# An antibody Fv against an AraC family regulator

A helix-borne tyrosine lay at the center of this site, touched by both antibody chains. It belongs to the target, the 4-hydroxyphenylacetate 3-monooxygenase operon regulatory protein, an AraC family transcriptional regulator from Paraglaciecola polaris.

Target sequence: MKKNETFEQFRQLIEHHYIEHWSVSDYASQIGMTESKLYALCKKMTDQTPSKIIQQRLLIEAKRNLVYTIKPINVIAYELGFQDPAYFSRFFNQQTGISARDFRRRHQV

Starting Fv: VH: QVQLQQSGAELVRPGTSVKISCKASGYSFTRYILGWVKQRPGHGLEWIGDIDTSLGLTNYNEKFKGKATLTADTSSSTAYMQLSSLTSEDSAVYFCATRNRTSIYWGQGTTLTVSS VL: DIQMTQSSSSFSVSLGDRTTITCKASEDIYNEVAWFQQKPGNAPRLLISGGSKLQTGVPSRFSGSGSGKDYTLSITSLQTEDVATYYCQQKVEMPLTFGGGTKLEIK

The two are predicted to dock like this:
């Protein structure tokens, strides 16, 4: 399979499974490659690790929910597959540098 | 059936290190967060930290940074907690636990005794 | 850090009576509280999540309620198997923190 086609297969799997919090190992197995090969592919195609790509998909969805919905932050956390709001809040702050609540306040119209 | 099997009781001297293991079975080890909890008599339960192999994150209670180091070996479905520079304050029962949104599954506990 | 305070460390209660265990958070926790039961020599057991969601296999005589900073675990018609220590835990932010525990004893 060509590297571009394999990378698109990875992106499609993320779309179907990012809420389930599949590991890099799960994705690599589903594609039929080692984690090492998947890391190399992601670095070549995007200059990012597979973990970072997966995290970005979660983050984009979190931001969309914070901006375009009135859902409570705990509901967003559970819908995105986090075990509880504490884990979501830590994830969001680590990725953006601000709290989910502050992000919503700054970006809602 | 989800099972978490912890390594056996440890009797160690102050100033040393110990590594407690937690072997998982009955679920996808790489898909769920595995955490560690300390219990001393009369002191209740304290969350130490957890490892999220799916997102590649490790979270620590600030109180245990520098004391505890959490690792995992996905090929053996085993999580580890290393405790360093042991003192009598580290004598406790230590639990591993894995959880999803609705359920928590616990190991049987590992008793650590730090004695000179 | 969010502190969780269980003001009573122990209760003595008669069989068949109702009892309540209280837990106070230092900040709003938005019903993100879990309640655990622990018997000597055992790991904790989850009873209630999300403030009031009863876990599978937990008797209906257990219930949780509360809002803001103040939360309760209720046991109606106390049974001998309910003799244990009960802990609350907040799940809103890290570090995850537990209350100090409340031990139920039979009179």
């Amino acid at each position: 399979m060509k590297k571009n086609e394999t990378f698109e297969q990875f992106r499609q799997l993320i779309e179907h499974h990012y809420i389930e919090h599949w590991s890099v190992s799960d994705y690599a197995s589903q594609i039929g490659m080692t984690e090492s090969k998947l890391y190399a592919l992601c670095k070549k195609m995007t200059d990012q690790t597979p973990s970072k790509i997966i995290q970005q998909r979660l983050l984009i969805e979190a931001k969309r929910n914070l901006v375009y919905t009135i859902k409570p932050i705990n509901v967003i956390a559970y819908e995105l597959g986090f075990q509880d709001p504490a884990y979501f809040s830590r994830f969001f702050n680590q990725q953006t540098g601000i709290s989910a609540r502050d992000f919503r306040r700054r970006h809602q119209v | 059936q989800v099972q978490l099997q912890q390594s056996g009781a440890e009797l160690v001297r102050p100033g040393t290190s110990v590594k407690i293991s937690c072997k998982a079975s009955g679920y996808s080890f790489t898909r769920y967060i595995l955490g560690w909890v300390k219990q001393r008599p009369g002191h209740g339960l304290e969350w130490i930290g957890d490892i999220d192999t799916s997102l590649g994150l490790t979270n620590y209670n600030e109180k245990f940074k520098g004391k505890a180091t959490l690792t995992a070996d996905t090929s053996s479905s085993t999580a580890y907690m290393q405790l360093s520079s042991l003192t009598s304050e580290d004598s406790a029962v230590y639990f591993c636990a894995t959880r999803n949104r609705t359920s928590i599954y616990w190991g049987q506990g590992t008793t650590l005794t730090v004695s000179s | 850090d969010i502190q969780m305070t269980q003001s009573s460390s122990s209760f003595s209660v008669s069989l068949g009576d109702r009892t309540t265990i209280t837990c106070k958070a230092s900040e709003d926790i938005y019903n993100e509280v879990a309640w655990f039961q622990q018997k000597p020599g055992n790991a904790p057991r989850l009873l209630i999540s999300g403030g009031s969601k009863l876990q599978t296999g937990v008797p209906s005589r257990f219930s949780g309620s509360g809002s803001g900073k103040d939360y309760t675990l209720s046991i109606t018609s106390l049974q001998t198997e309910d003799v244990a220590t009960y802990y609350c835990q907040q799940k809103v932010e890290m570090p995850l923190t537990f209350g100090g525990g409340t031990k139920l004893e039979i009179k």

All structures and binding effects here came from computation, not experiment. Antibody residues are marked HC (heavy chain) or LC (light chain) and numbered sequentially along each chain; unmarked residues are the target's. Each candidate was built on and compared with the baseline, the best design so far.

## HC Arg101 to Trp

HC Arg101, in CDR-H3, lay against Tyr78 and hydrogen-bonded through its backbone to Gln83. With tryptophan there, the predicted effect was strongly negative. No reliable pose emerged; perhaps a rigid indole could not follow the flexible arginine's path.

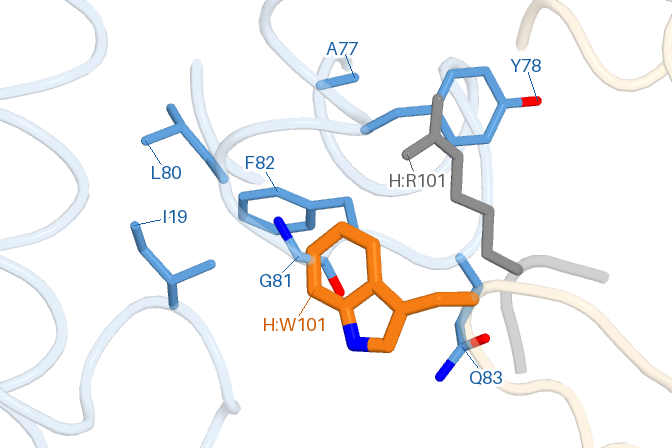
HC Arg101 to Trp, overlaid near Tyr78 and Gln83, with the old side chain gray, the new one orange and target residues blue. Each close-up shows one of several predicted models, with close polar atoms joined by dashes; the discussion ignores those that don't recur across predictions.

## HC Ser54 to Asp, HC Leu55 to Val, LC Glu32 to Asp

HC Ser54 hydrogen-bonded to the His21 backbone, HC Leu55 nestled against Leu58 and Phe82, and LC Glu32 hydrogen-bonded to Asn74 and Tyr78. The combination was computed to be highly unfavorable and gave no dependable complex. Two side chains became shorter and may have lost reach, but neither edit was isolated.

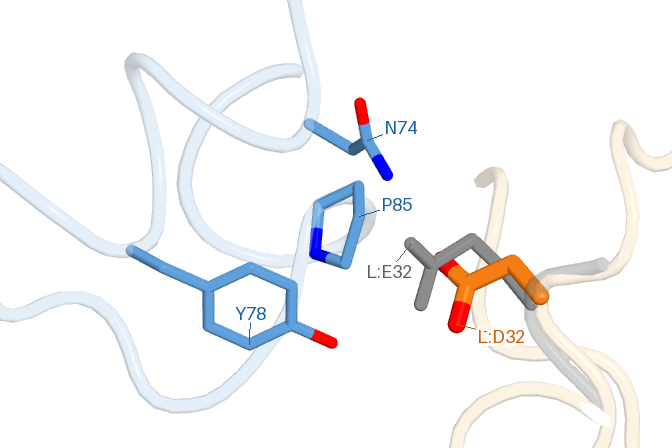
LC Glu32 to Asp, overlaid near Asn74, Tyr78 and Pro85.

## LC Glu32 to Gln

Besides making those hydrogen bonds, LC Glu32 in CDR-L1 rested on Tyr78 and Pro85. Its amide counterpart had a strongly negative predicted effect, leaving the pose uncertain. Since glutamine has the same length, the carboxylate's charge or its two acceptor oxygens probably mattered.

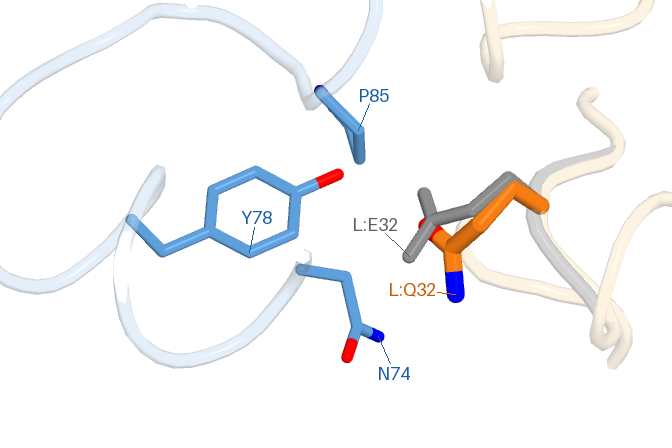
LC Glu32 to Gln, overlaid near Asn74, Tyr78 and Pro85.

## HC Arg31 to Ser, HC Arg99 to Trp, LC Met94 to Ser

HC Arg31 formed a salt bridge with Asp26, HC Arg99 formed another with Asp84, and LC Met94 covered Ala86, Tyr87 and Arg90. This candidate was computed to be very unfavorable and could not be placed reliably. Removing both salt bridges was a plausible cause, though not tested separately.

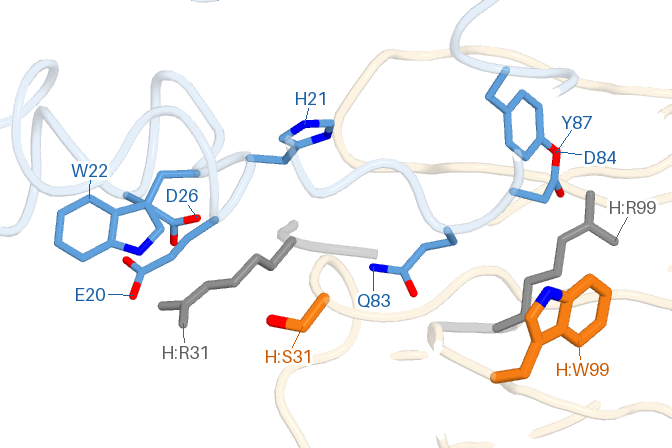
HC Arg99 to Trp and HC Arg31 to Ser, with Trp22, Asp26, Asp84 and Tyr87.

## HC Asp50 to Asn, HC Asn100 to Gly

HC Asp50, in CDR-H2, hydrogen-bonded to the central Tyr87, while HC Asn100 only grazed Gln83. The predicted effect was sharply negative, with no trustworthy pose. The amide may have weakened that hydrogen bond, or glycine may have loosened CDR-H3.

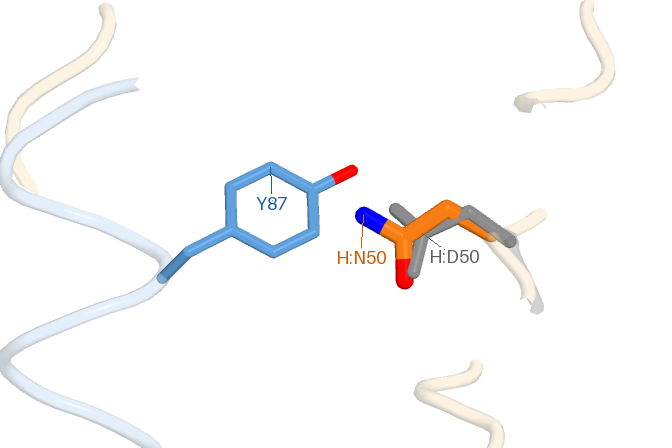
HC Asp50 to Asn, overlaid beside Tyr87.

## HC Asp50 to Gly

This edit removed the HC Asp50 side chain, which both touched and hydrogen-bonded to Tyr87. It was computed to be strongly unfavorable. The pose was unresolved, suggesting that this baseline relied on an acidic partner for the tyrosine.

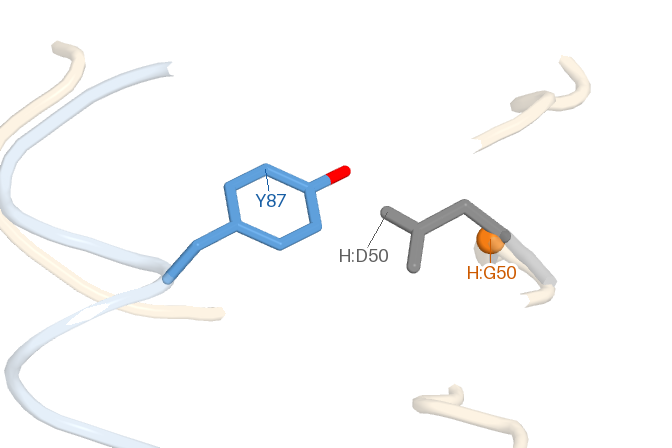
HC Asp50 to Gly, overlaid beside Tyr87.

## LC Val92 to Trp

LC Val92, in CDR-L3, shared a backbone-to-backbone hydrogen bond with Ala86. Tryptophan had a positive predicted effect and entered the baseline. It kept that bond and added packing against Asn74 and Pro85, probably covering surface beyond valine's reach.

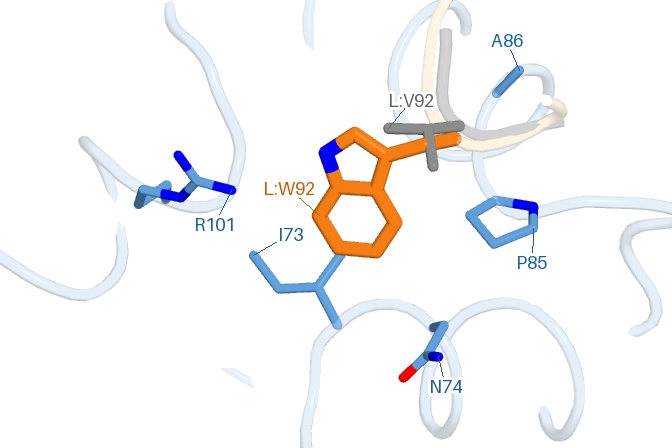
LC Val92 to Trp, with Asn74, Pro85 and Ala86.

## HC Ile33 to Leu, LC Met94 to Ser

HC Ile33, in CDR-H1, sat against Gln83 and Tyr87, and LC Met94 also touched that tyrosine. On this baseline, the pair was computed to be highly unfavorable, without a credible pose. Changing two hydrophobic neighbors together may have left Tyr87 poorly supported.

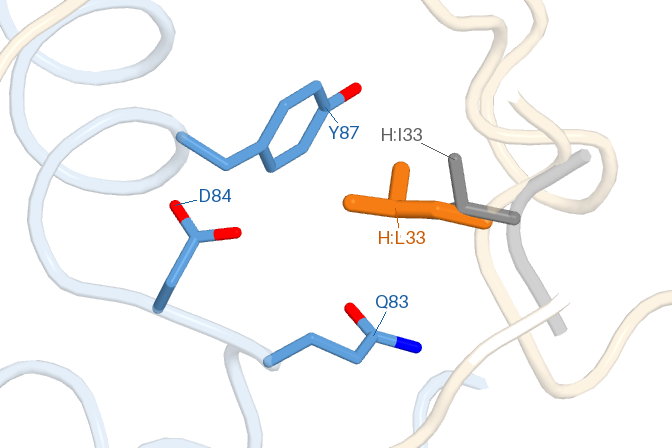
HC Ile33 to Leu, with Gln83, Asp84 and Tyr87.

## LC Trp92 to Tyr

LC Trp92 spanned Asn74 and Pro85. For tyrosine, the predicted effect was negative. The Pro85 contact and Ala86 backbone bond survived, and HC Leu57 gained packing against Phe91, but the ring no longer packed against Asn74. The indole's greater breadth was probably its advantage.

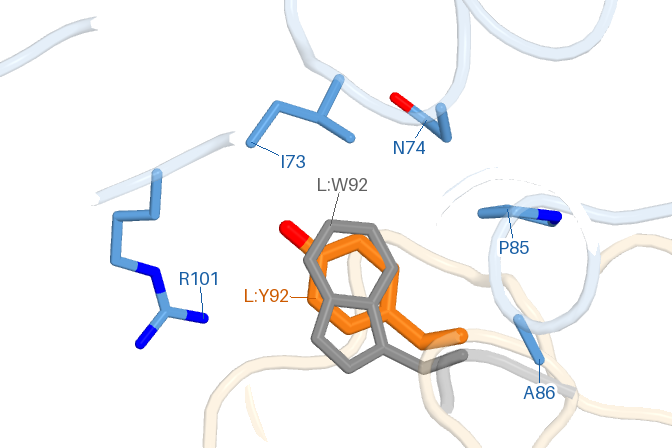
LC Trp92 to Tyr, with Asn74, Pro85 and Ala86.

## HC Ile33 to Leu, HC Asp50 to Phe, LC Trp92 to Val

HC Ile33 and HC Asp50 both met Tyr87, while LC Trp92 covered Asn74 and Pro85. Together the edits were computed to be very unfavorable, and no convincing complex formed. Giving up both the indole and the tyrosine's acidic partner offered a likely explanation.

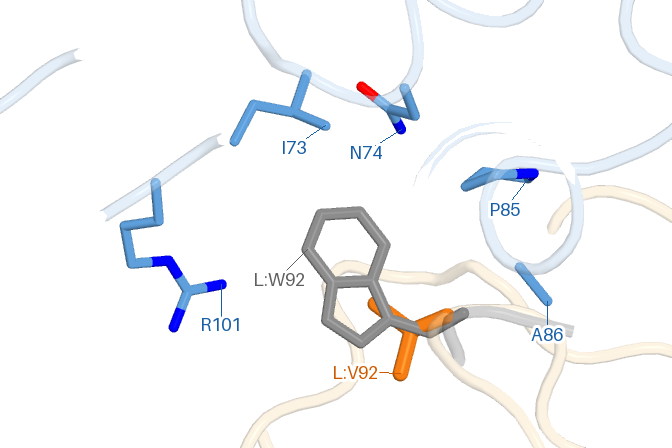
LC Trp92 to Val, overlaid near Asn74, Pro85 and Ala86.

## HC Leu57 to Lys, LC Leu96 to Ala

HC Leu57 brushed Gln55, Phe91 and Gln94, and LC Leu96 lightly touched Ala86 and Tyr87. The predicted effect was strongly negative, with the pose in doubt. Such faint contacts did not explain so large a loss.

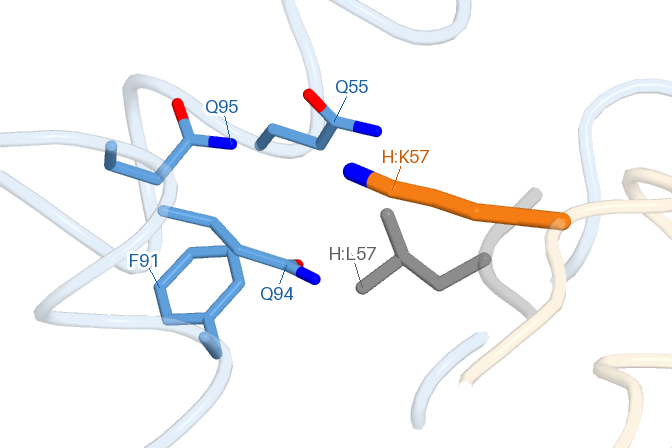
HC Leu57 to Lys, overlaid near Gln55, Phe91 and Gln94.

## HC Leu57 to Tyr, LC Glu32 to Asp

HC Leu57 skimmed Phe91, while LC Glu32 hydrogen-bonded to Asn74 and Tyr78, close to the like-charged Asp84. This candidate was computed to be highly unfavorable and lacked a reliable pose. Aspartate may have been too short for those bonds, though the added ring could also have interfered.

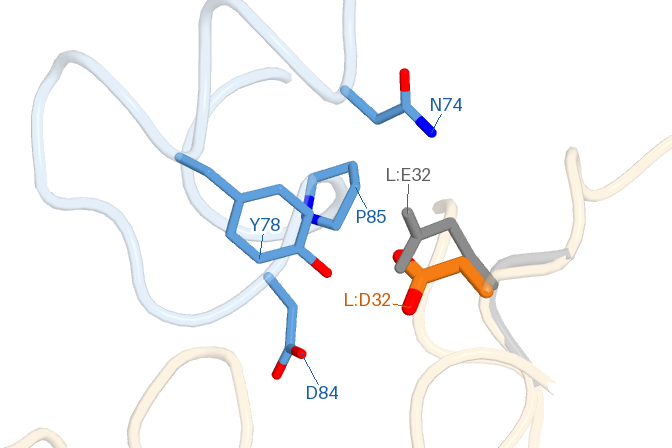
LC Glu32 to Asp, overlaid near Asn74, Tyr78 and Asp84.

## LC Lys53 to Thr

LC Lys53, in CDR-L2, had no lasting contact with the target. The predicted effect was essentially neutral, so the baseline kept lysine. Threonine also stayed clear of the target, which probably explained the indifference, although HC Arg31 gained packing against Asp26.

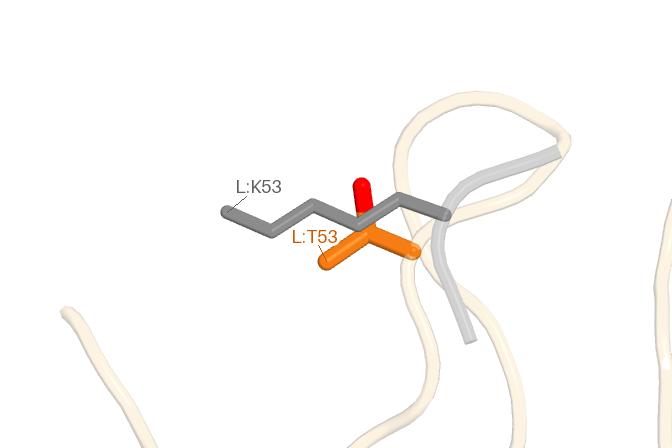
LC Lys53 to Thr, with no target residue near enough to draw.

## HC Tyr32 to Ser, HC Gly56 to Asp, LC Glu93 to Asp

HC Tyr32 grazed Gln83, HC Gly56 had no consistent partner, and LC Glu93 brushed Ala86. The set was computed to be favorable, and all three joined the baseline.

HC Ser32 made no persistent contact, HC Asp56 just reached Ser51 and Gln55, and LC Asp93 skimmed Ala86 and Ser89. Elsewhere, HC Arg31 gained packing against Asp26, while HC Ser54 lost it against Ser23. These small shifts did not clearly account for the gain.

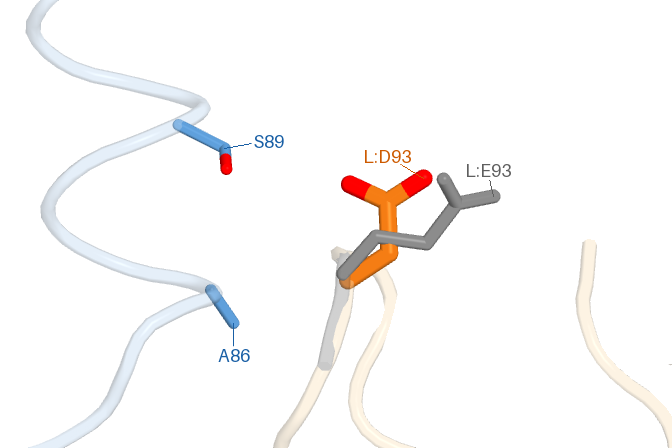
LC Glu93 to Asp, with Ala86 and Ser89.

## HC Asp50 to Tyr, HC Leu55 to Phe, LC Tyr30 to Phe

HC Asp50 hydrogen-bonded to Tyr87, HC Leu55 fitted among His21, Leu58 and Phe82, and LC Tyr30 grazed Asn74. The predicted effect was severely negative, with no dependable placement. The bulkier HC side chains may have crowded their sites, and Tyr87 again lost its acid.

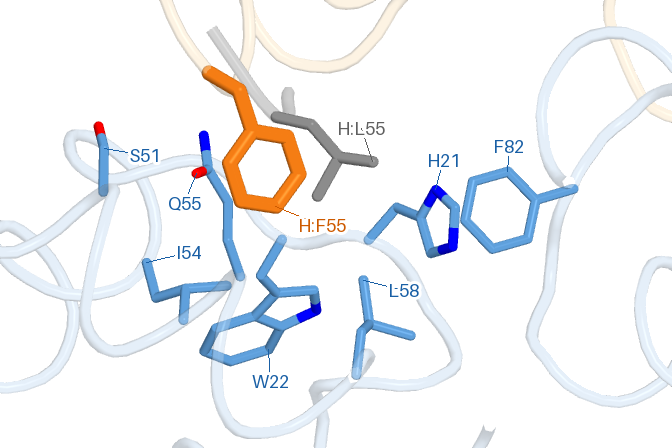
HC Leu55 to Phe, overlaid near His21, Leu58 and Phe82.

## HC Ser54 to Tyr, HC Asn59 to Glu

HC Ser54 hydrogen-bonded to the His21 backbone, and HC Asn59 lightly met Tyr87, Arg90 and Gln94. The pair was computed to be strongly unfavorable.

HC Tyr54 touched His21 without the hydrogen bond, and HC Glu59 lay against Arg90. HC Leu55 exchanged Leu58 and Phe82 for Phe91, suggesting that CDR-H2 had been displaced from its hydrophobic seat.

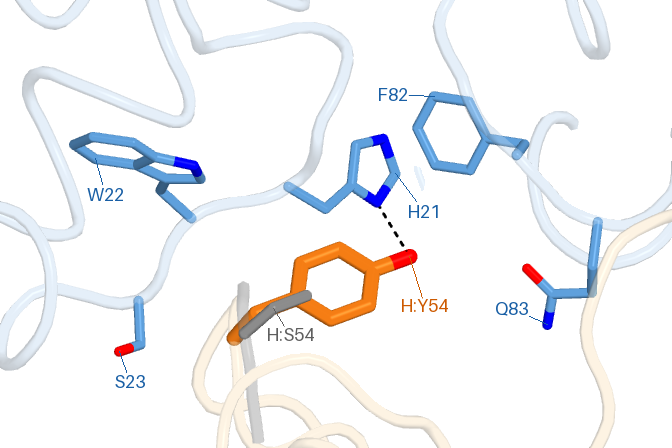
HC Ser54 to Tyr, with His21, Ser23 and Phe82.

## HC Ile33 to Leu, LC Met94 to Ser, on a later baseline

HC Ile33 still rested on Gln83 and Tyr87, and LC Met94 on Ala86, Tyr87 and Arg90. This time the predicted effect was positive, and both edits were carried forward.

HC Leu33 kept the same partners, while LC Ser94 merely brushed Ala86 and Arg90. HC Asp52 took over from HC Asp50 in touching and hydrogen-bonding to Tyr87, and HC Ser54 regained Ser23. Only HC Ser32, HC Asp56 and LC Asp93 distinguished this candidate from the earlier one with the same pair, so one or more of them presumably allowed the rearrangement.

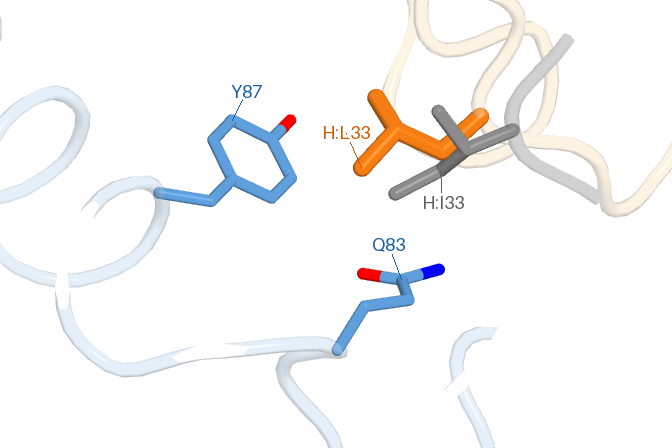
HC Ile33 to Leu, with Gln83 and Tyr87.

## HC Asp52 to Val, HC Leu55 to Ile, LC Asp93 to Ser

HC Asp52 now held Tyr87, HC Leu55 lay against Leu58 and Phe82, and LC Asp93 skimmed Ala86 and Ser89. The edits were computed to be highly unfavorable, leaving no credible pose. Valine's side chain cannot hydrogen-bond, and beta-branched isoleucine may have fitted poorly; either could have contributed.

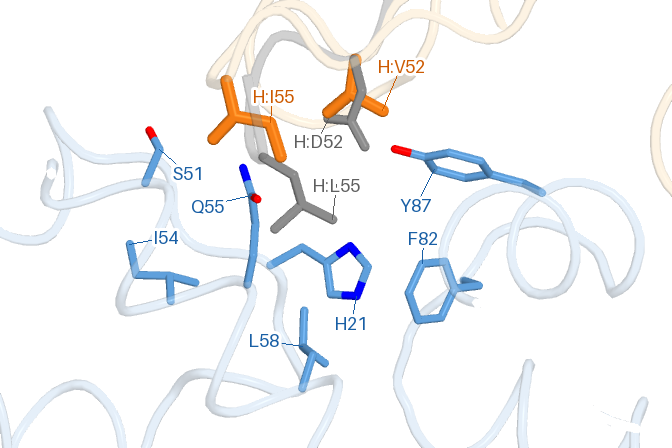
HC Leu55 to Ile and HC Asp52 to Val, overlaid near Leu58, Phe82 and Tyr87.

## What the target wants from a binder

The best design combined HC Tyr32 to Ser, HC Ile33 to Leu, HC Gly56 to Asp, LC Val92 to Trp, LC Glu93 to Asp and LC Met94 to Ser. It was computed to be far more favorable than the start, with a confidently modelled interface.

Final Fv: VH: QVQLQQSGAELVRPGTSVKISCKASGYSFTRSLLGWVKQRPGHGLEWIGDIDTSLDLTNYNEKFKGKATLTADTSSSTAYMQLSSLTSEDSAVYFCATRNRTSIYWGQGTTLTVSS VL: DIQMTQSSSSFSVSLGDRTTITCKASEDIYNEVAWFQQKPGNAPRLLISGGSKLQTGVPSRFSGSGSGKDYTLSITSLQTEDVATYYCQQKWDSPLTFGGGTKLEIK

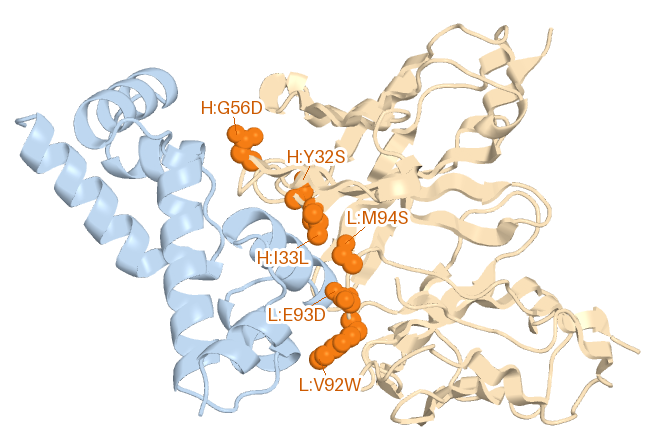
The final complex, with the target pale blue, the binder pale orange and side chains that differ from the start as orange spheres.

The predictions favored giving Tyr87 an aliphatic neighbor at HC position 33 and an aspartate to hydrogen-bond with, first HC Asp50 and later HC Asp52. Around Asn74, Tyr78 and Pro85, they favored the long carboxylate of LC Glu32, the broad ring of LC Trp92 and the flexible HC Arg101, with the CDR-L3 backbone bonded to Ala86. The best design also kept HC Arg31 and HC Arg99 opposite Asp26 and Asp84, small HC Ser54 beside His21, and HC Leu55 against Leu58 and Phe82, although these were edited only in combinations.

The predictions argued against removing the tyrosine's acidic partner, neutralizing LC Glu32, shrinking LC Trp92 or putting tryptophan at HC position 101. Every combination that added an aromatic ring to CDR-H2 also fared badly. Preferences around Tyr87 depended on context, so edits rejected on one baseline could deserve another try once their neighbors had changed.